# Redesigning a minibinder for LptE

The target is the LPS-assembly lipoprotein LptE from Ectothiorhodospira.

Target sequence: MLMLCLLLAACGFQLRGAAGLPPEMARTAITGLGAFDPLVIDLQLALRAAGVEPVPLSKATAELRIHDLRTGRRALSVGRDAQVSEYEVFTRLTYSVRGRGNDFEIPEQSLTLTRDYLFDPEGVLGQAEQEQSLRESMRRDLVQLILLRLQAAGNHSALP

Starting binder sequence: GSSYFTYDRRELLIMLLRADGDERREILELIAMNARGGSPDERRALARFLDDFEYYYRRYRQQ

Predicted starting complex, target first:
């Protein structure tokens, strides 16, 4: 029993922990958004947690360029008293990665994230704060999707 | 219809106010790095941003 549990733990550590990001991204600069953009900060934190050091472009082995970022919402349903009761919040990001001094490249691609939510008029937060909390959650989810795509590109380097 | 939004500095301030001490220091280091590598306007804005954060952080902690 104990020895089987130890074997399972060892496999899990290697598959989840260190692997996945392209080695060419060891020092990555993020460009295309302003210095005070919370998405840039969240992405830099996530890259660092995955073993990639965020650096200025002058020190970078790779550049992750953000070409476009759009967020918004649209009403999905209206309640019986003509109030909007359900929204779709969306975010669309277009980005690419290019190696610096090497041939590494992730071509320009887009991510779209949507999430439906019911406005809760009896909630402790007002509508603007409920939307703000959702937007923050979606930003973190977007970062995770970017990380998954970068990890796929790192793993794909062993294929033709 | 659709409404479009952009992320802004208010969201970054909220991120800093909610972070624990280690994460907050890390975020501040990244902001400084990004601003120093940015335009002259962004470098000047760094001081104003840090003043805003200190103002709200002091009031936030006193509650």

All structures and changes in binding described here come from computation, not measurement.

1. Does D8E+M33Q+A45I affect binding? Binder Asp8 grazes target Phe36 and Pro38, binder Met33 lies across target Pro54, Val55 and Pro56, and binder Ala45 meets target Phe36. Prediction: It seems to, and binding weakens. The new Gln33 hydrogen-bonds to the target's Pro54 backbone but leaves Val55, while the new Glu8 approaches target Asp37. Lost nonpolar contact and repulsion between the acids may both contribute.

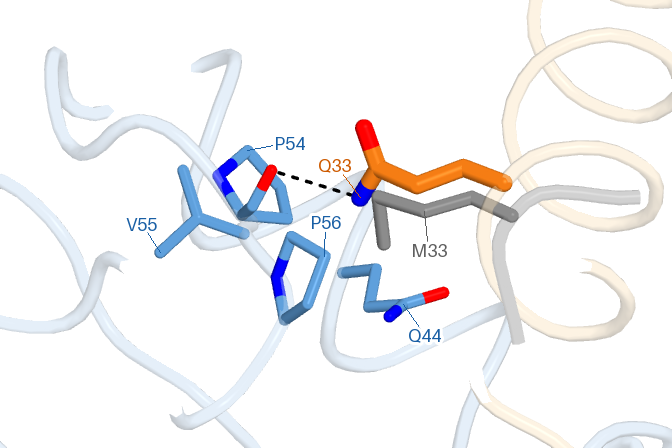
M33Q beside target Pro54, Val55 and Pro56, with the old side chain gray, the new one orange and target residues blue. Only one of the repeated predictions is pictured each time, with dashes for its possible hydrogen bonds; some don't hold up in repeat predictions, and the text doesn't count them.

2. Does D8N+E11D+L12V improve on the parent sequence, still the starting design? Binder Glu11 bonds with target Gln132 and Arg135, and binder Leu12 nestles among target Phe36, Pro38 and Ile41. Prediction: No, binding declines. The new Asn8 hydrogen-bonds to target Asp37, and the new Asp11 pairs with target Arg135 and Arg139. Valine reaches only target Pro38, though no single substitution can be blamed.

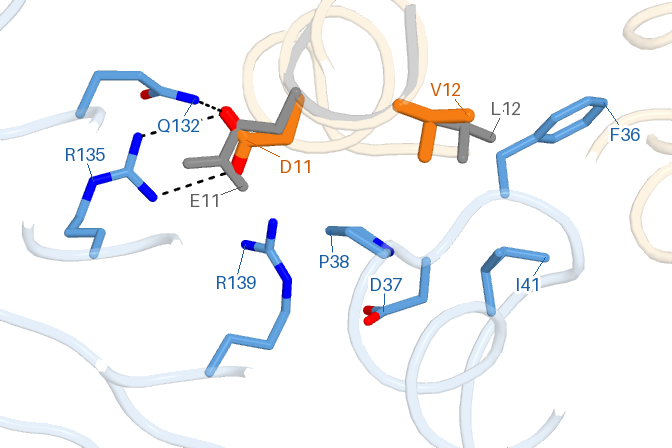
E11D+L12V with target Phe36, Pro38, Ile41, Arg135 and Arg139.

3. Would you expect Y7P+E11K+L12V to help? Binder Tyr7 rests against target Pro38, Leu39 and Arg139. Prediction: No, it should greatly hinder engagement. Proline makes no lasting contact, and lysine and valine touch only target Pro38. Reversing the charge at binder position 11 removes a salt bridge and probably suits the nearby target arginines poorly.

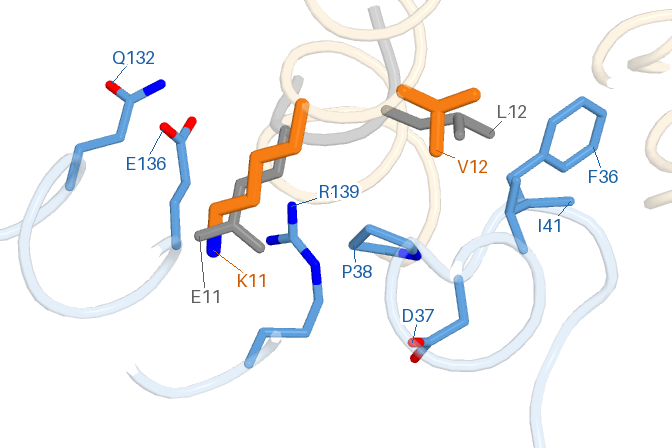
E11K+L12V with target Phe36, Pro38, Gln132 and Arg139.

4. Should F5L+E11K+L12I count as a gain-of-binding variant? Binder Phe5, in a loop, only brushes target Thr71. Prediction: No, it loses binding heavily. Isoleucine keeps the partners of binder Leu12, but lysine again forfeits the bonds to target Gln132 and Arg135, adding to the suspicion that E11K is costly.

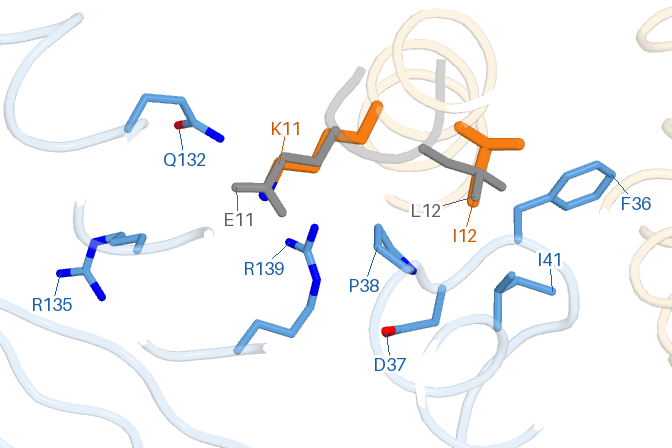
E11K+L12I with target Phe36, Pro38, Ile41, Gln132 and Arg135.

5. If the binder carried E11R+L12Y+M15E, would binding strengthen? Its Met15, on the first helix, touches target Pro38 and Ile41. Prediction: No, it would weaken. The binder shifts, and its Arg11 pairs with target Glu129 and Glu136 while its Arg18 loses the bridge to that same Glu136. Tyrosine makes little contact, and the new Glu15 sits near target Glu136. The fresh salt bridges apparently cannot offset poorer packing and repulsion.

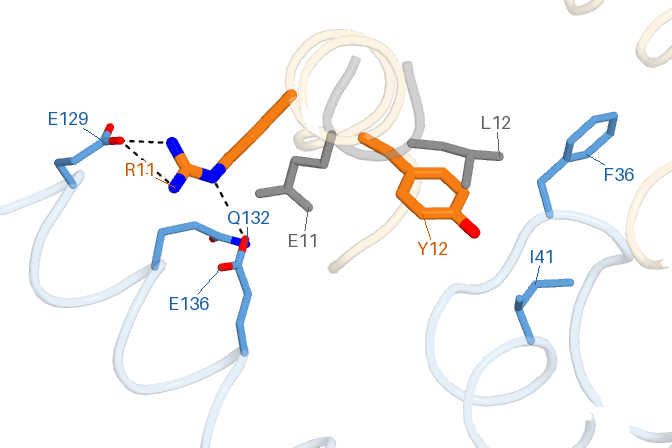
E11R+L12Y with target Phe36, Ile41, Glu129 and Glu136, the old binder overlaid on the new pose.

6. Does R9A+E11L+L12V change binding? Binder Arg9 leans on target Phe36, as does binder Leu12. Prediction: It seems to, and binding drops sharply. The binder cannot be placed reliably, so there are no contacts to explain the loss.

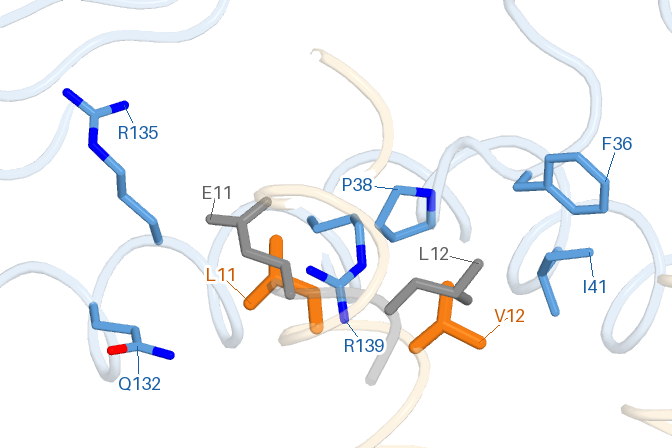
E11L+L12V with target Phe36, Pro38, Arg135 and Arg139.

7. Does R9Q+E23R+G37H bind better than the parent sequence? On the binder's second helix, Glu23 skims target Leu45, while binder Gly37 has no steady partner. Prediction: Yes, binding improves. Glutamine preserves the contact with target Phe36, arginine settles against target Leu45, and histidine reaches target Pro56. Broader coverage by the second helix may explain the gain. All three substitutions join the parent sequence.

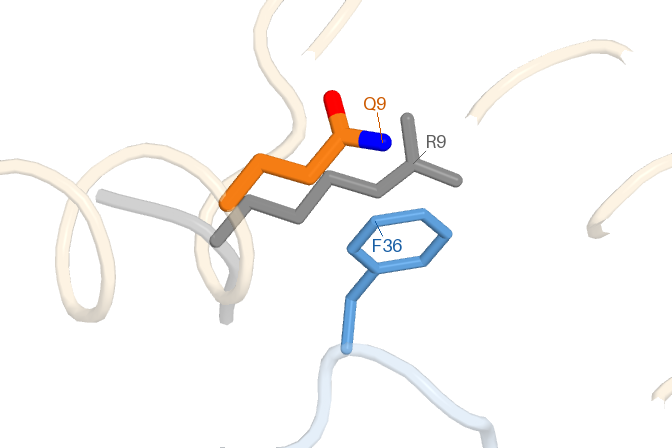
R9Q beside target Phe36.

8. Would you expect D8H+Q9F+R23L to aid engagement? Binder Asp8 now sits against target Asp37 and Pro38, while binder Gln9 and Arg23 meet target Phe36 and Leu45, respectively. Prediction: No, it should hinder it severely. The replacements keep those partners, but binder Ala45 and Phe49 lose target Phe36, and binder Ile31 loses target Ile41. The added rings both touch Phe36 and may crowd out the third helix.

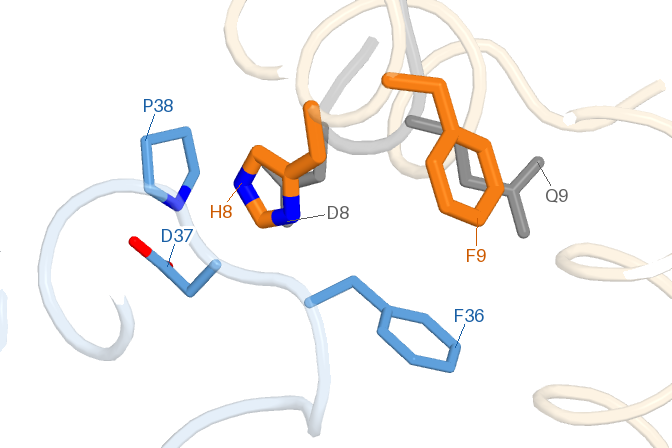
D8H+Q9F with target Phe36, Asp37 and Pro38.

9. Is Y7P+D8N+D22K a gain-of-binding variant? In this parent sequence, Tyr7 and Asp22 have no steady target contact, and Asp8 faces the like charge of target Asp37. Prediction: Yes, it gains binding. Asparagine stays against target Asp37 and Pro38, while proline and lysine form no stable contacts. Relief of repulsion is a plausible cause, although D8N is not tested alone. All three substitutions are carried forward.

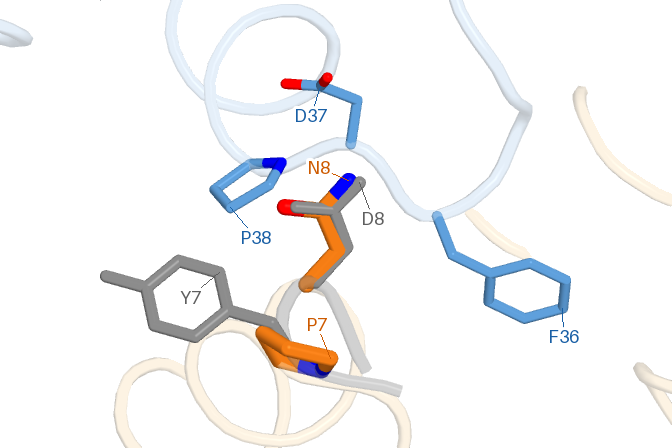
Y7P+D8N with target Phe36, Asp37 and Pro38.

10. With N8E+E11D+A35I, would binding get stronger? Binder Asn8 touches target Asp37, binder Glu11 now pairs with target Arg139, and binder Ala35 contacts target Phe36. Prediction: No, it would be much weaker. Glutamate restores the like-charge pairing, and the shorter aspartate loses the salt bridge. Isoleucine meets target Ala35 and Phe36, but binder Glu42 loses its hydrogen bond to the backbone there. Each change could contribute.

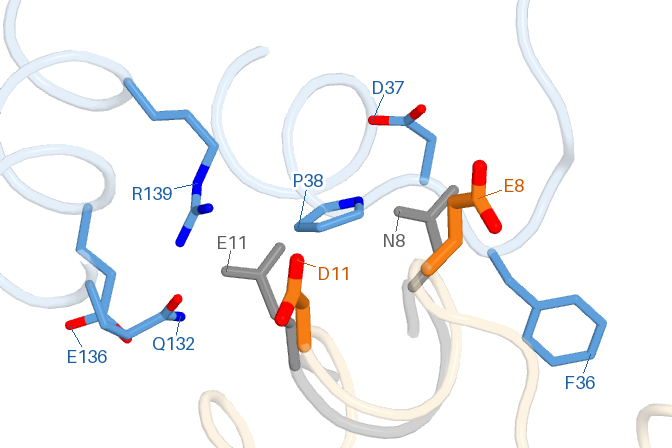
N8E+E11D with target Asp37, Pro38, Gln132 and Arg139.

11. Does N8F+M33Q+E42M make a difference? Glu42, on the binder's third helix, hydrogen-bonds to the backbone of target Ala35, and binder Met33 covers target Pro54 through Pro56. Prediction: It seems to, with far weaker binding. No dependable arrangement of the complex emerges, so the cause is uncertain, though methionine cannot reproduce glutamate's hydrogen bonding.

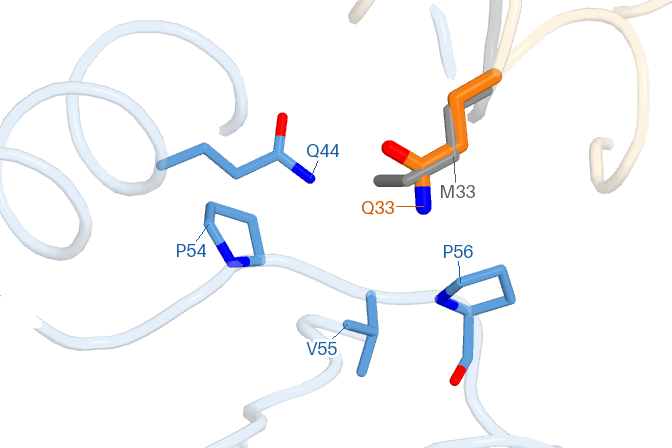
M33Q with target Pro54, Val55 and Pro56, the variant overlaid on the earlier design's pose.

12. Compared with the parent sequence, does L30V+E42G+A45L improve binding? Binder Leu30 spans target Gln44, Leu45 and Pro54, while binder Glu42 and Ala45 border target Phe36. Prediction: No, binding declines steeply. Valine falls short of target Pro54, glycine gives up the hydrogen bond, and leucine still touches target Phe36. Polar contacts appear elsewhere, but seemingly cannot make up for looser packing around target Phe36, Pro38 and Ile41.

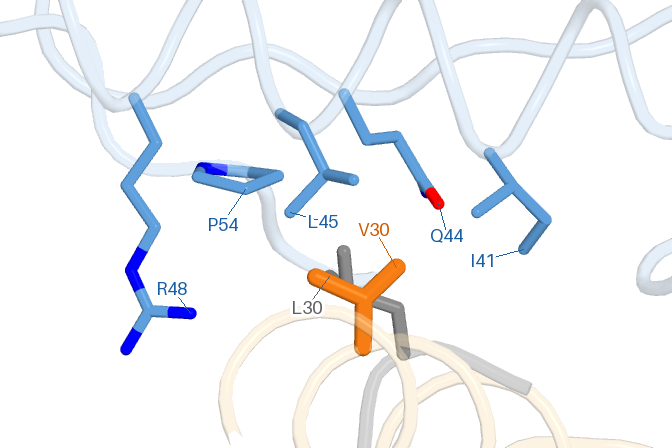
L30V with target Gln44, Leu45 and Pro54.

13. Would you expect L12V+A47P+D52S to help? Binder Leu12 still meets target Phe36, Pro38 and Ile41, whereas binder Ala47 and Asp52 have no regular target partners. Prediction: No, engagement seems unaffected. Valine again keeps only target Pro38, which binder Met15 now touches too. The smaller side chain appears tolerable here, suggesting that the earlier losses with L12V may owe more to the accompanying Glu11 substitutions. The parent sequence stays unchanged.

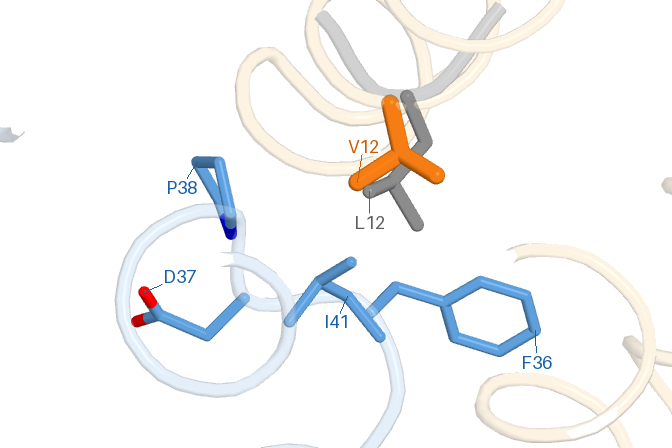
L12V with target Phe36, Pro38 and Ile41.

14. Should E11Y+E26M+L30F be considered a gain? Binder Glu11 pairs with target Arg139, binder Glu26 grazes target Leu45 and Arg48, and binder Leu30 reaches target Pro54. Prediction: No, the effect on binding is neutral. Tyrosine lies against target Pro38 and Glu136 and hydrogen-bonds to target Arg139, perhaps standing in for the salt bridge. Methionine meets target Leu45, and phenylalanine keeps leucine's partners while adding target Arg48. The variant is not carried forward.

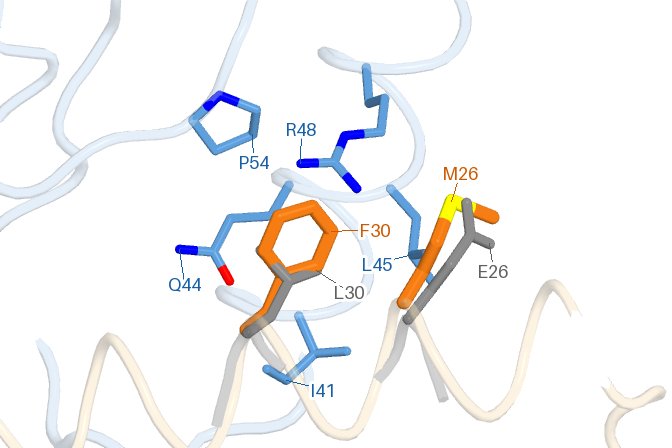
E26M+L30F with target Gln44, Leu45, Arg48 and Pro54.

15. If the binder carried R23M+E26D+E42T, would it hold more tightly? Its Arg23 and Glu26 lie by target Leu45, and its Glu42 bonds to the target backbone. Prediction: No, binding would weaken. Methionine and aspartate keep similar contacts, but threonine only brushes target Ala35 and Phe36. It is probably too short to make the hydrogen bond.

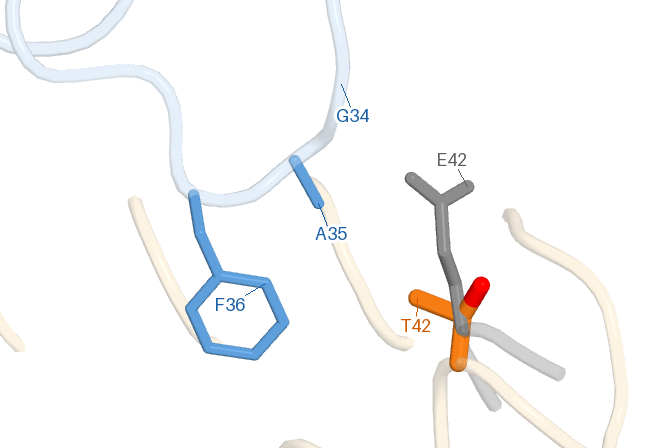
E42T with target Gly34, Ala35 and Phe36.

16. Does Q9N+A35G+E42Y affect binding? Binder Gln9, Ala35 and Glu42 all press against target Phe36. Prediction: It seems to, and binding weakens greatly. Asparagine and tyrosine scarcely reach the ring, glycine loses contact, and the hydrogen bond to target Ala35 disappears. Opening the pocket around Phe36 on several sides likely explains the loss.

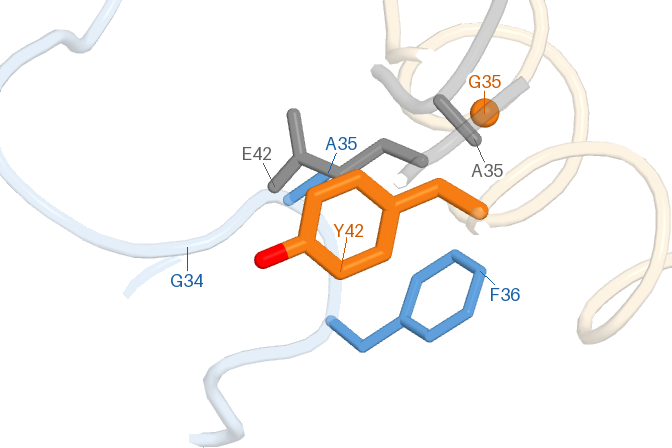
A35G+E42Y with target Gly34, Ala35 and Phe36.

17. Does I31A+R59E+R61E bind better than the parent sequence? Binder Ile31 bridges target Phe36 and Ile41, while binder Arg59 and Arg61 make no consistent target contact. Prediction: No, binding declines. Alanine only skims target Ile41, binder Leu12 and Ala35 also lose contacts, and neither glutamate engages the target. A gap in the nonpolar core of the interface is the likeliest cause, though the charge reversals could also matter.

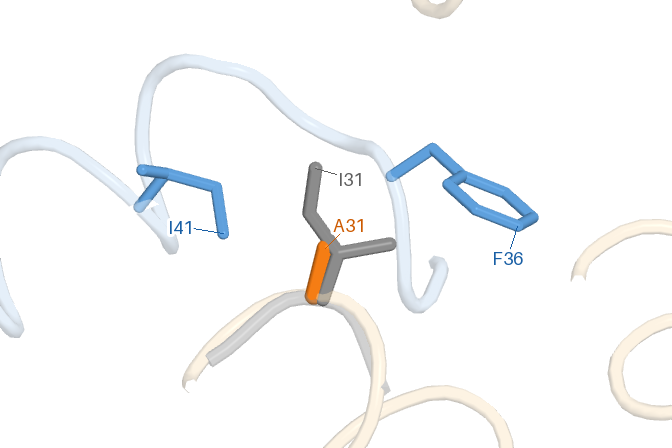
I31A with target Phe36 and Ile41.

The best predicted design is variant 9, which carries Y7P+D8N+R9Q+D22K+E23R+G37H relative to the start and has a confidently modelled interface.

Final sequence: GSSYFTPNQRELLIMLLRADGKRRREILELIAMNARHGSPDERRALARFLDDFEYYYRRYRQQ

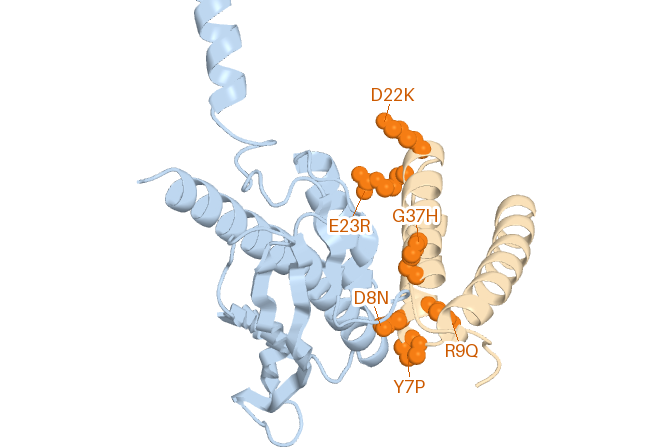
The final complex, with the target pale blue, the binder pale orange and side chains that differ from the start as orange spheres.

The predictions favor a binder that surrounds target Phe36, here with binder Gln9, Leu12, Ile31, Ala35, Glu42, Ala45 and Phe49. They also favor sizeable nonpolar side chains at binder positions 15, 27, 30, 31 and 33, covering target Ile41, Leu45 and Pro54 through Pro56. Binder Arg23 and His37 extend that coverage, and valine at 12 or phenylalanine at 30 is tolerated in some combinations.

Among the binder's polar positions, the predictions favor neutral Asn8 beside target Asp37, Glu42 reaching the backbone of target Ala35, and glutamate or possibly tyrosine at 11 to engage target Arg139. The best design also retains the bonds from binder Arg18 to target Glu136 and from binder Asn34 to target Gln44.

On the binder, the predictions argue against an acid at 8 or 15, a positive charge at 11, aromatic rings at 8 and 9, smaller side chains at 30 or 31, glutamine at 33, and replacing Glu42. Because every variant combines substitutions, each of these preferences is an inference.